The target is a UpxY family transcription antiterminator.

Target sequence: MILTSNTDISENNWYAVYTIVRHEKAVYSSLIDKSINTYLPIREVVNRWKDRNKKVLLPLFPGYIFVNFDLKDKLNVLTTKGVVRILGVNGNPTAIPDQQINSIKGLLESNLNYDPYQYLVEGKEVEVINGPLTGSRGKVIERRGQYRLILSVDLIQRAVSVEVDIDDVDLI

Starting binder sequence: QADLEGLSREELVEIFLRMKAGFFDALYARLEQVGDEDAEAVSLEYPRRMVDTSRAYFERNAPRRQEILDLVDSQRVEQ

Co-folded model of the target and the binder:
Amino acid sequence: MILTSNTDISENNWYAVYTIVRHEKAVYSSLIDKSINTYLPIREVVNRWKDRNKKVLLPLFPGYIFVNFDLKDKLNVLTTKGVVRILGVNGNPTAIPDQQINSIKGLLESNLNYDPYQYLVEGKEVEVINGPLTGSRGKVIERRGQYRLILSVDLIQRAVSVEVDIDDVDLI
Amino acid sequence: QADLEGLSREELVEIFLRMKAGFFDALYARLEQVGDEDAEAVSLEYPRRMVDTSRAYFERNAPRRQEILDLVDSQRVEQ
Repeated sequence: MILTSNTDISENNWYAVYTIVRHEKAVYSSLIDKSINTYLPIREVVNRWKDRNKKVLLPLFPGYIFVNFDLKDKLNVLTTKGVVRILGVNGNPTAIPDQQINSIKGLLESNLNYDPYQYLVEGKEVEVINGPLTGSRGKVIERRGQYRLILSVDLIQRAVSVEVDIDDVDLI
Repeated sequence: QADLEGLSREELVEIFLRMKAGFFDALYARLEQVGDEDAEAVSLEYPRRMVDTSRAYFERNAPRRQEILDLVDSQRVEQ
């Protein structure tokens, strides 16, 4: 990094944005129209009992979207219709570690089966070293002879679990 | 006596965003009290009240600052 006495450092970070209930997709579209880097994780739910494959697309984390921007531009986000707040402490937005967002993206882009999971878990901290989630970090728990990787977004206190082979992770 | 007409655009927007935050804090407190079937109506009521209240406030205290009135109006949420 090269510093000058008169130059602010541009810094794009991931933030969580809370929206009006059931307005996540509309807010996403509005932010994209403003050319703001926005991520709305969507899970697919398939209705299989009607002998038809109906796919319903639901937010993975209802009420939340993720936005990557420099805080100098925060008013542009906050003035968007349907945006309630940018999550943080005492009015100061808190950045989400990139690896937490990238882990969710990697999981949703994979063919792996995942489920929403409780946020507070006790388990070993690991990094995935093989497979589609390589580089992701989370906690590993063991249940009934099966290992599950817990990927979380700490700021919003939400997590998902996915089955993992223990040989594909490394303790950190 | 401070006059809102003299504030910068950024200062006016910050006042509005503080009002917006207060209305949404009240919304989420209200949502904890109602059942799921009333949540949608409450979720539309509070943004409407926020817009109406904020517009009246700026009409009274900064009537020549059209840019803040337009911003407030842009916040209306519809079905």

Every structure and binding effect described here is a computed prediction rather than a measurement.

## Trial 1: Glu10 and Glu40

Q: What does Glu10→Asn + Glu40→Leu in the binder do to predicted binding?

A: It weakens it greatly, so the starting sequence remains the working design. Glu10, in the binder's first helix, rests against target Leu75, while Glu40, in the second, forms a salt bridge with target Arg22. The variant has no reliable bound structure. Leucine cannot pair with arginine's charge, but either replacement could be responsible.

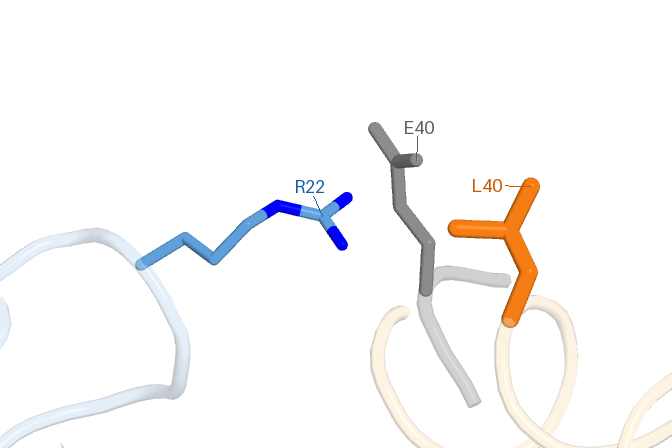
Glu40→Leu near target Arg22, overlaid on the earlier design's pose, with the old side chain gray, the new one orange and target residues blue. In every panel, a dashed line is a polar contact in that particular model; some don't hold up in repeat predictions, and the text doesn't count them.

## Trial 2: Pro47 and Ser74

Q: Is Pro47→Trp + Ser74→Ala a good idea or a bad one for binding?

A: A good idea: predicted affinity rises, and both replacements enter the working design. Pro47, in the second helix, touches only target Ile20. Tryptophan's broad ring also reaches target Lys81, Gly82 and Val83. Position 74, in the third helix, grazes target Lys81 either way. Binder Phe24 loses target Ile20 and binder Val77 loses target His23. The added coverage plausibly outweighs those losses, though the two replacements are not separated here.

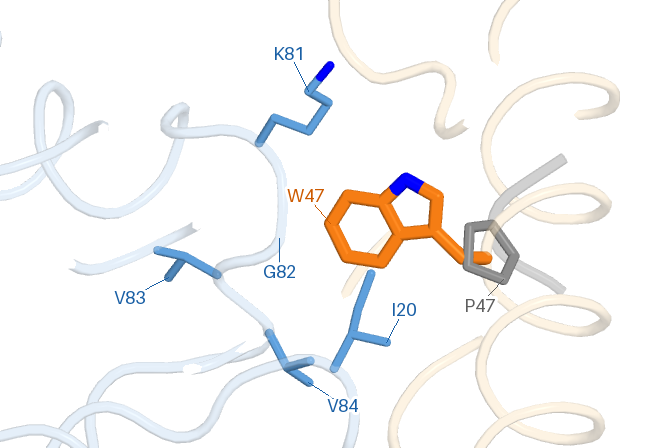
Pro47→Trp with target Ile20, Lys81, Gly82, Val83 and Val84.

## Trial 3: Lys20 and Glu40

Q: If the Lys20→Phe + Glu40→Leu variant were built, would it outbind the working design?

A: Probably not; it is predicted to fall far short and is dropped. Lys20, in the first helix, hydrogen-bonds to the backbone of target Leu78 and Val83, which phenylalanine's side chain cannot do. Leu40 again removes the charge facing target Arg22. No dependable binding arrangement emerges, and the blame cannot be divided.

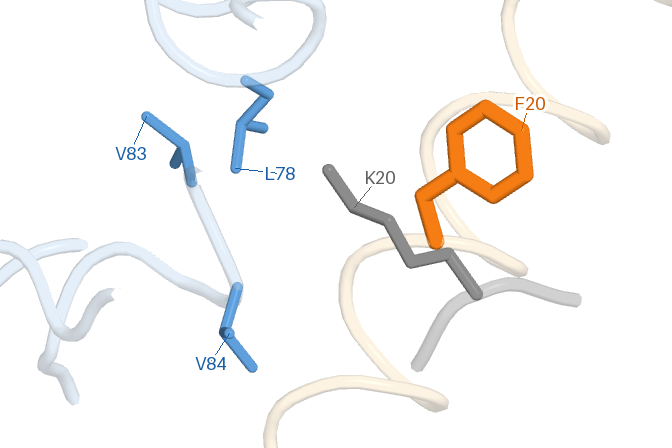
Lys20→Phe near target Leu78, Val83 and Val84, overlaid on the earlier pose.

## Trial 4: Gln75

Q: Is there any binding benefit from Gln75→Ser?

A: None; it is a predicted liability, and glutamine stays. From the third helix, binder Gln75 hydrogen-bonds to the backbone of target Thr79. Serine only brushes target Lys81, and binder Glu10 also loses its contact with target Leu75. Serine can form hydrogen bonds but is probably too short to make this one.

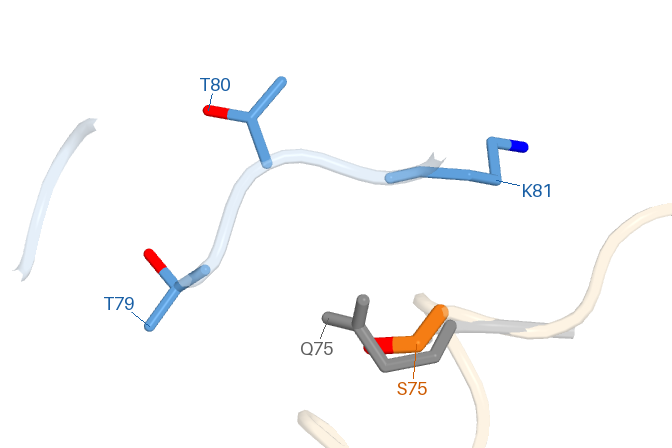
Gln75→Ser with target Thr79, Thr80 and Lys81.

## Trial 5: Gln75

Q: What impact does Gln75→Asp have on this binder's strength?

A: Predicted binding strength falls sharply, and the working design stands. Without glutamine's bond to the target's Thr79 backbone, the variant finds no convincing placement. Aspartate is shorter and normally cannot donate a hydrogen bond, and its charge may be unwelcome near backbone oxygens. Together with serine, it suggests that both reach and a donor group matter.

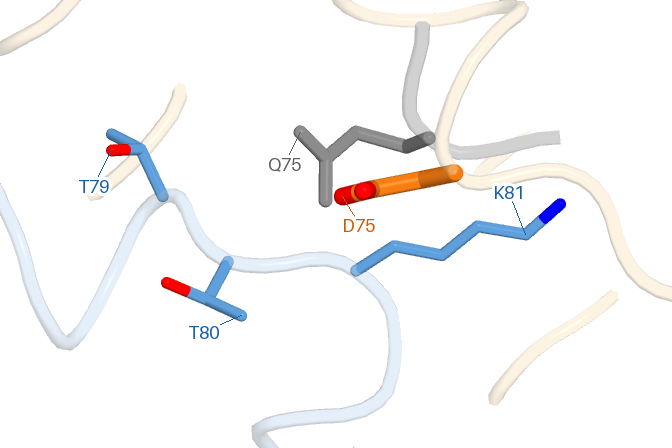
Gln75→Asp with target Thr79, Thr80 and Lys81.

## Trial 6: Trp47

Q: What does Trp47→Gln do to binding?

A: It weakens predicted binding, so tryptophan is retained. Glutamine keeps the contact with target Ile20 but gives up Lys81, Gly82 and Val83. Binder Val77 gains target Ile20 and His23, while binder Tyr28 loses target Arg85. This single replacement supports the inference that the site rewards a large ring, which covers surface that neither proline nor glutamine reaches.

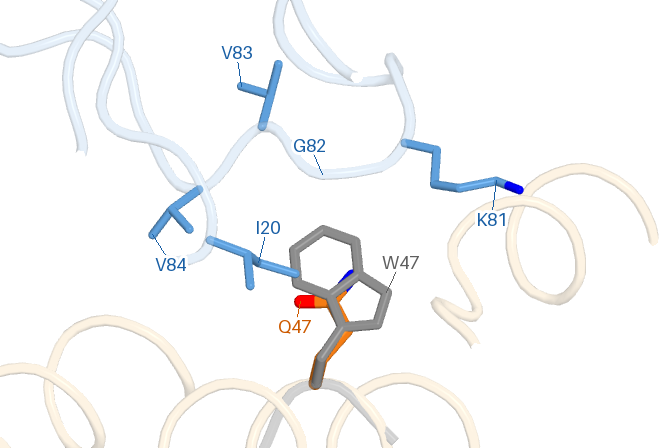
Trp47→Gln with target Ile20, Lys81, Gly82, Val83 and Val84.

## Trial 7: Lys20 and Asp36

Q: Lys20→Ala + Asp36→Ser: good or bad for binding?

A: Bad; predicted binding drops steeply, and the pair is discarded. Alanine cannot make lysine's hydrogen bonds to the backbone of target Leu78 and Val83, and the complex becomes uncertain. Asp36, in the second helix, has no consistent contact with the target to lose. Lysine's removal is therefore the likelier cause, although an indirect effect of Ser36 remains possible.

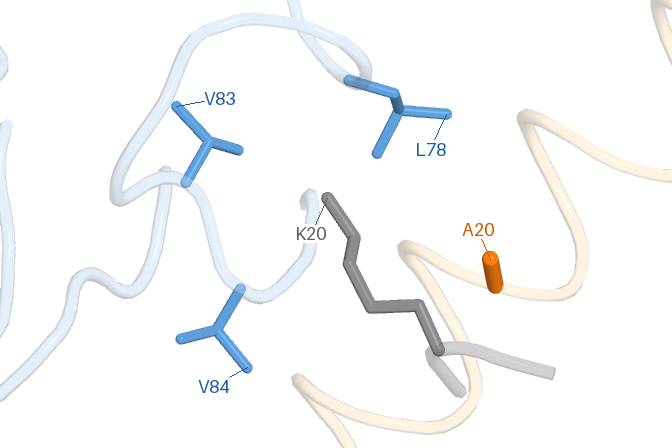
Lys20→Ala near target Leu78, Val83 and Val84, overlaid on the earlier pose.

## Trial 8: Glu10 and Leu17

Q: Would a Glu10→Phe + Leu17→Met variant beat the working design at binding?

A: Probably not; it is expected to bind far less well and is set aside. Both positions lie in the first helix, Glu10 against target Leu75 and Leu17 against target Leu78. Hydrophobic replacements might seem suited to those leucines, yet no trustworthy complex results. The contacts do not explain why.

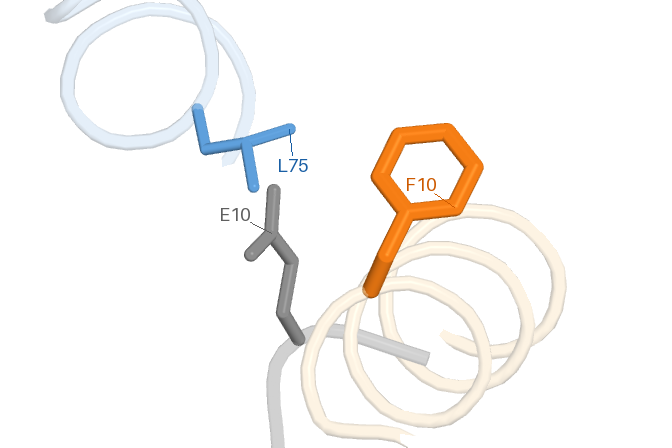
Glu10→Phe near target Leu75, overlaid on the earlier pose.

## Trial 9: Glu40

Q: Does binding gain anything from Glu40→Phe?

A: No, it is predicted to suffer badly, and glutamate stays. Glu40 both lies against target Arg22 and pairs with its charge. With phenylalanine, the binder has no well-defined position on the target. Since nothing else changes, position 40 itself matters, probably because a nonpolar side chain cannot replace the salt bridge.

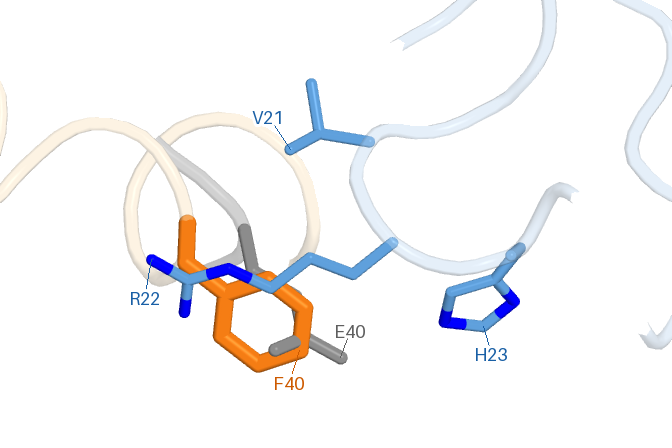
Glu40→Phe near target Val21, Arg22 and His23, overlaid on the earlier pose.

## Trial 10: Tyr28

Q: How does Tyr28→Phe affect binding strength?

A: Predicted strength increases, and Phe28 joins the working design. In the first helix, tyrosine sits against Tyr18 and Arg85 on the target's strands. Phenylalanine keeps both contacts and adds target Val84. Removing the hydroxyl may let the ring settle more closely against this nonpolar side chain.

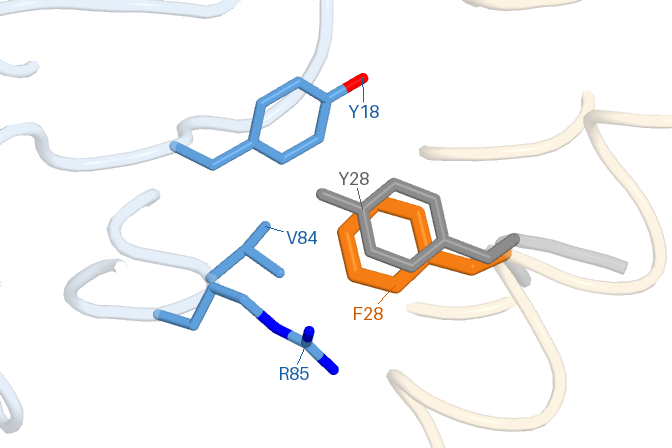
Tyr28→Phe with target Tyr18, Val84 and Arg85.

## Trial 11: Ala39 and Gln75

Q: What does Ala39→Phe + Gln75→Tyr do to binding?

A: It greatly weakens predicted binding, and neither replacement is kept. Ala39, in the second helix, just skims target Val21, while Gln75 bonds to the target's Thr79 backbone. The variant yields no credible bound structure. Losing glutamine fits the earlier results at position 75, but either bulky ring could also crowd the interface.

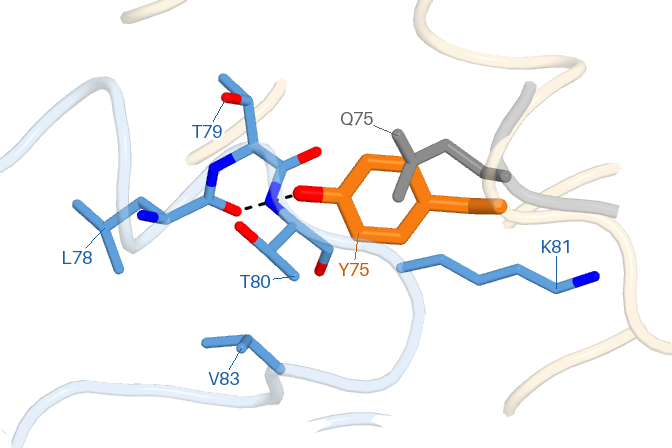
Gln75→Tyr with target Leu78, Thr79, Thr80, Lys81 and Val83.

## Trial 12: Leu17 and Leu71

Q: Is Leu17→Phe + Leu71→Ile a good move or a bad one for binding?

A: A bad one; predicted affinity falls a long way, and both leucines stay. Phe17 keeps leucine's contact with target Leu78 and adds target Leu75. In the third helix, however, Leu71 rests on target Thr79, whereas isoleucine makes no lasting contact. Its branching near the backbone may spoil the fit, or Phe17 may be too bulky. An added contact evidently guarantees nothing.

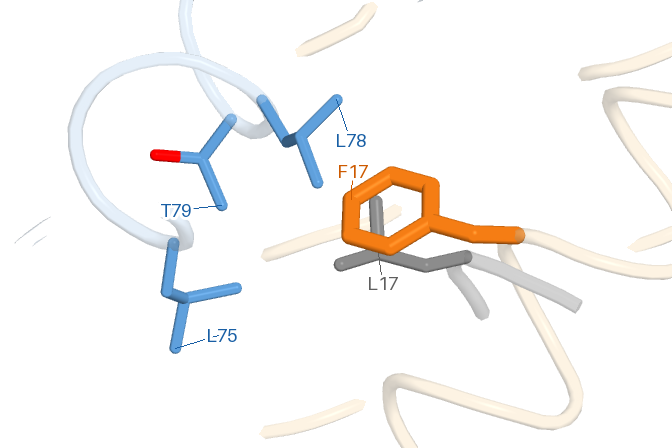
Leu17→Phe with target Leu75, Leu78 and Thr79.

## Trial 13: Glu40 and Ala74

Q: Suppose Glu40→His + Ala74→Phe were made. Would it bind better than the working design?

A: Probably not; it falls short in the prediction and is left behind. His40 still lies against target Arg22 and hydrogen-bonds to the target's Val21 backbone, but the salt bridge disappears. Phe74 makes fuller contact with target Lys81 than alanine does. Elsewhere, binder Leu17 gains target Thr79 and binder Val77 gains target Ile20, while binder Leu44 loses target His23. The missing charge pair plausibly outweighs the gains, though Phe74 may contribute to the decline.

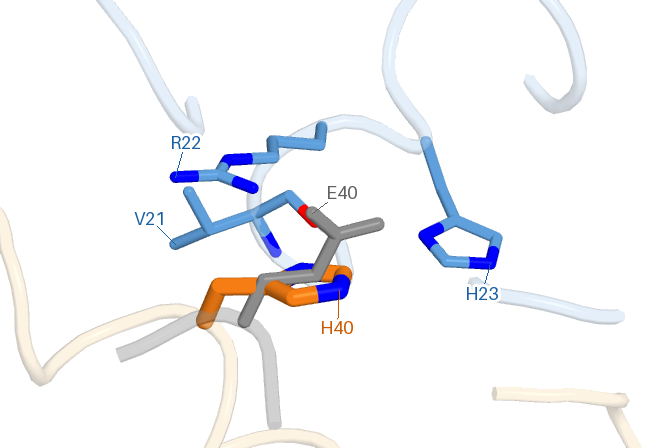
Glu40→His with target Val21, Arg22 and His23.

## Trial 14: Leu17 and Val77

Q: Is there any binding advantage in Leu17→His + Val77→Ile?

A: No benefit and no harm are predicted, so the working design is unchanged. Histidine meets target Leu78 as leucine does. In the loop after the third helix, isoleucine preserves valine's contact with target Lys81. Binder Glu40 also gains a hydrogen bond to target His23. Both positions appear to allow some variation, unless opposing effects cancel.

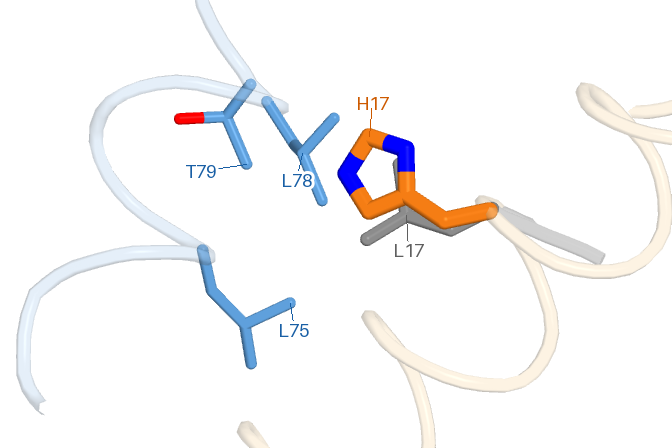
Leu17→His with target Leu75, Leu78 and Thr79.

## Trial 15: Phe24 and Phe28

Q: What is the effect of Phe24→Glu + Phe28→Tyr on binding strength?

A: Predicted strength decreases greatly, and the pair is rejected. In the first helix, Glu24 keeps phenylalanine's contact with target Val84, adds Arg85 and hydrogen-bonds to that arginine's backbone. Tyr28 retains target Tyr18 but loses Val84 and Arg85. Restoring tyrosine undoes an earlier gain, and placing a charge against valine may add a further cost.

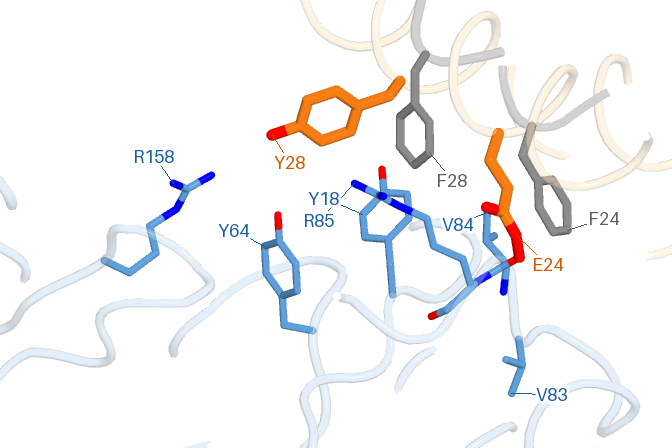
Phe24→Glu + Phe28→Tyr with target Tyr18, Tyr64, Val83, Val84, Arg85 and Arg158.

## Trial 16: Phe28 and Leu71

Q: What does Phe28→Ile + Leu71→Asn do to binding?

A: It weakens predicted binding severely, so neither is adopted. Phe28 spans target Tyr18, Val84 and Arg85, and Leu71 leans on target Thr79. The variant cannot be placed reliably. Isoleucine lacks the flat aromatic face and asparagine lacks leucine's nonpolar tip, so either could undermine the packing.

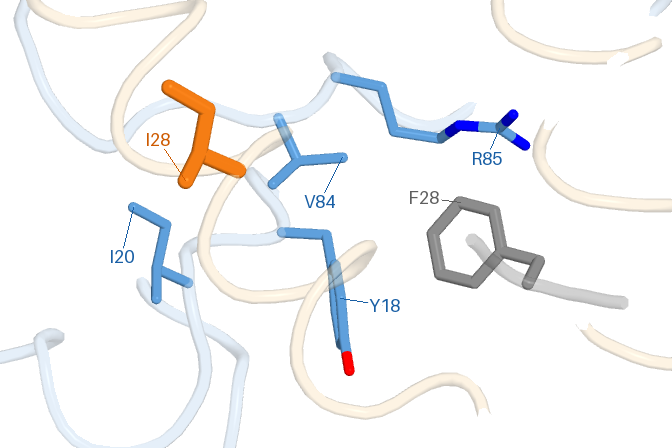
Phe28→Ile near target Tyr18, Ile20, Val84 and Arg85, overlaid on the earlier pose.

## Trial 17: Ser43

Q: Ser43→Gln: good idea or bad idea for binding?

A: Good idea; predicted affinity rises, and Gln43 enters the working design. Serine, in the second helix, hardly reaches target Ile20 and Val21. Glutamine lies against Val21 and hydrogen-bonds to its backbone, suggesting that a longer polar side chain bridges the gap to this loop. Binder Leu17 also gains target Thr79 and binder Glu40 gains target Val21, while binder Leu44 loses target His23.

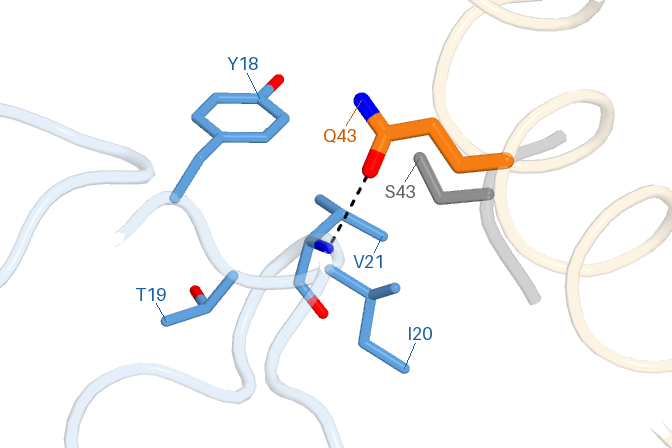
Ser43→Gln with target Tyr18, Thr19, Ile20 and Val21.

## Trial 18: Glu14 and Phe24

Q: If built, would the Glu14→Lys + Phe24→Thr variant outdo the working design at binding?

A: Most likely yes, by prediction, and both replacements are kept. In the first helix, Lys14 touches target Leu75 just as glutamate does. Thr24 trades phenylalanine's packing against target Val84 for a hydrogen bond to its backbone and a contact with target Arg85. Binder Leu17 gains target Leu75, and binder Val77 gains target His23. A small, uncharged hydrogen-bonding group may suit this strand, but the charge reversal at position 14 could also help.

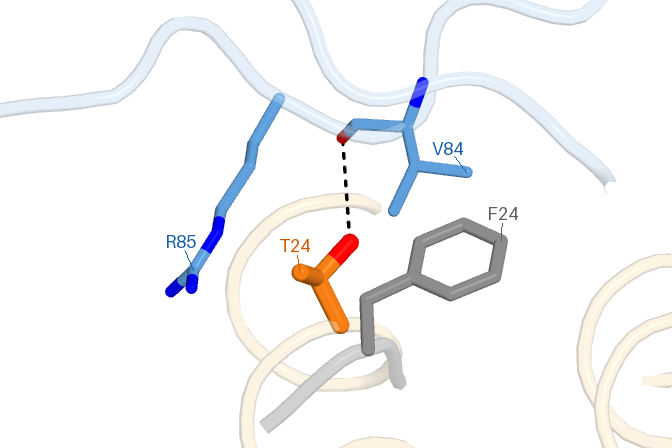
Phe24→Thr with target Val84 and Arg85.

## What this target wants

The best design overall carries Glu14→Lys + Phe24→Thr + Tyr28→Phe + Ser43→Gln + Pro47→Trp + Ser74→Ala. It is predicted to bind far better than the starting binder, with a confidently modelled interface.

Final binder sequence: QADLEGLSREELVKIFLRMKAGFTDALFARLEQVGDEDAEAVQLEYWRRMVDTSRAYFERNAPRRQEILDLVDAQRVEQ

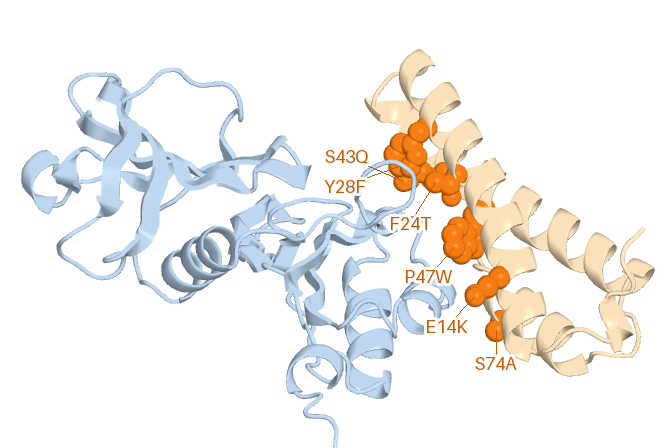
The whole final complex, with the target pale blue, the binder pale orange and side chains that differ from the start as orange spheres.

The predictions favor polar side chains that reach the target's backbone. Binder Gln75 bonds to target Thr79, Gln43 to Val21, Lys20 to Leu78 and Val83, and Thr24 to Val84. The two glutamines have support from single replacements, whereas Lys20 and Thr24 are tested only in pairs. An acid at binder position 40 is favored opposite target Arg22.

They also favor two aromatic contacts: binder Trp47 over target Ile20, Gly82, Val83 and Val84, and binder Phe28 against target Tyr18, Val84 and Arg85. Binder Glu10, Lys14, Leu17 and Leu71 cover the target helix bearing Leu75, Leu78 and Thr79, with some apparent latitude at position 17.

The predictions disfavor shortening Gln75, putting a nonpolar residue at position 40, shrinking Trp47 or restoring the hydroxyl at position 28. On weaker, paired evidence, they also argue against replacing Glu10, Lys20 or Leu71, and against trading an established polar bond for extra bulk.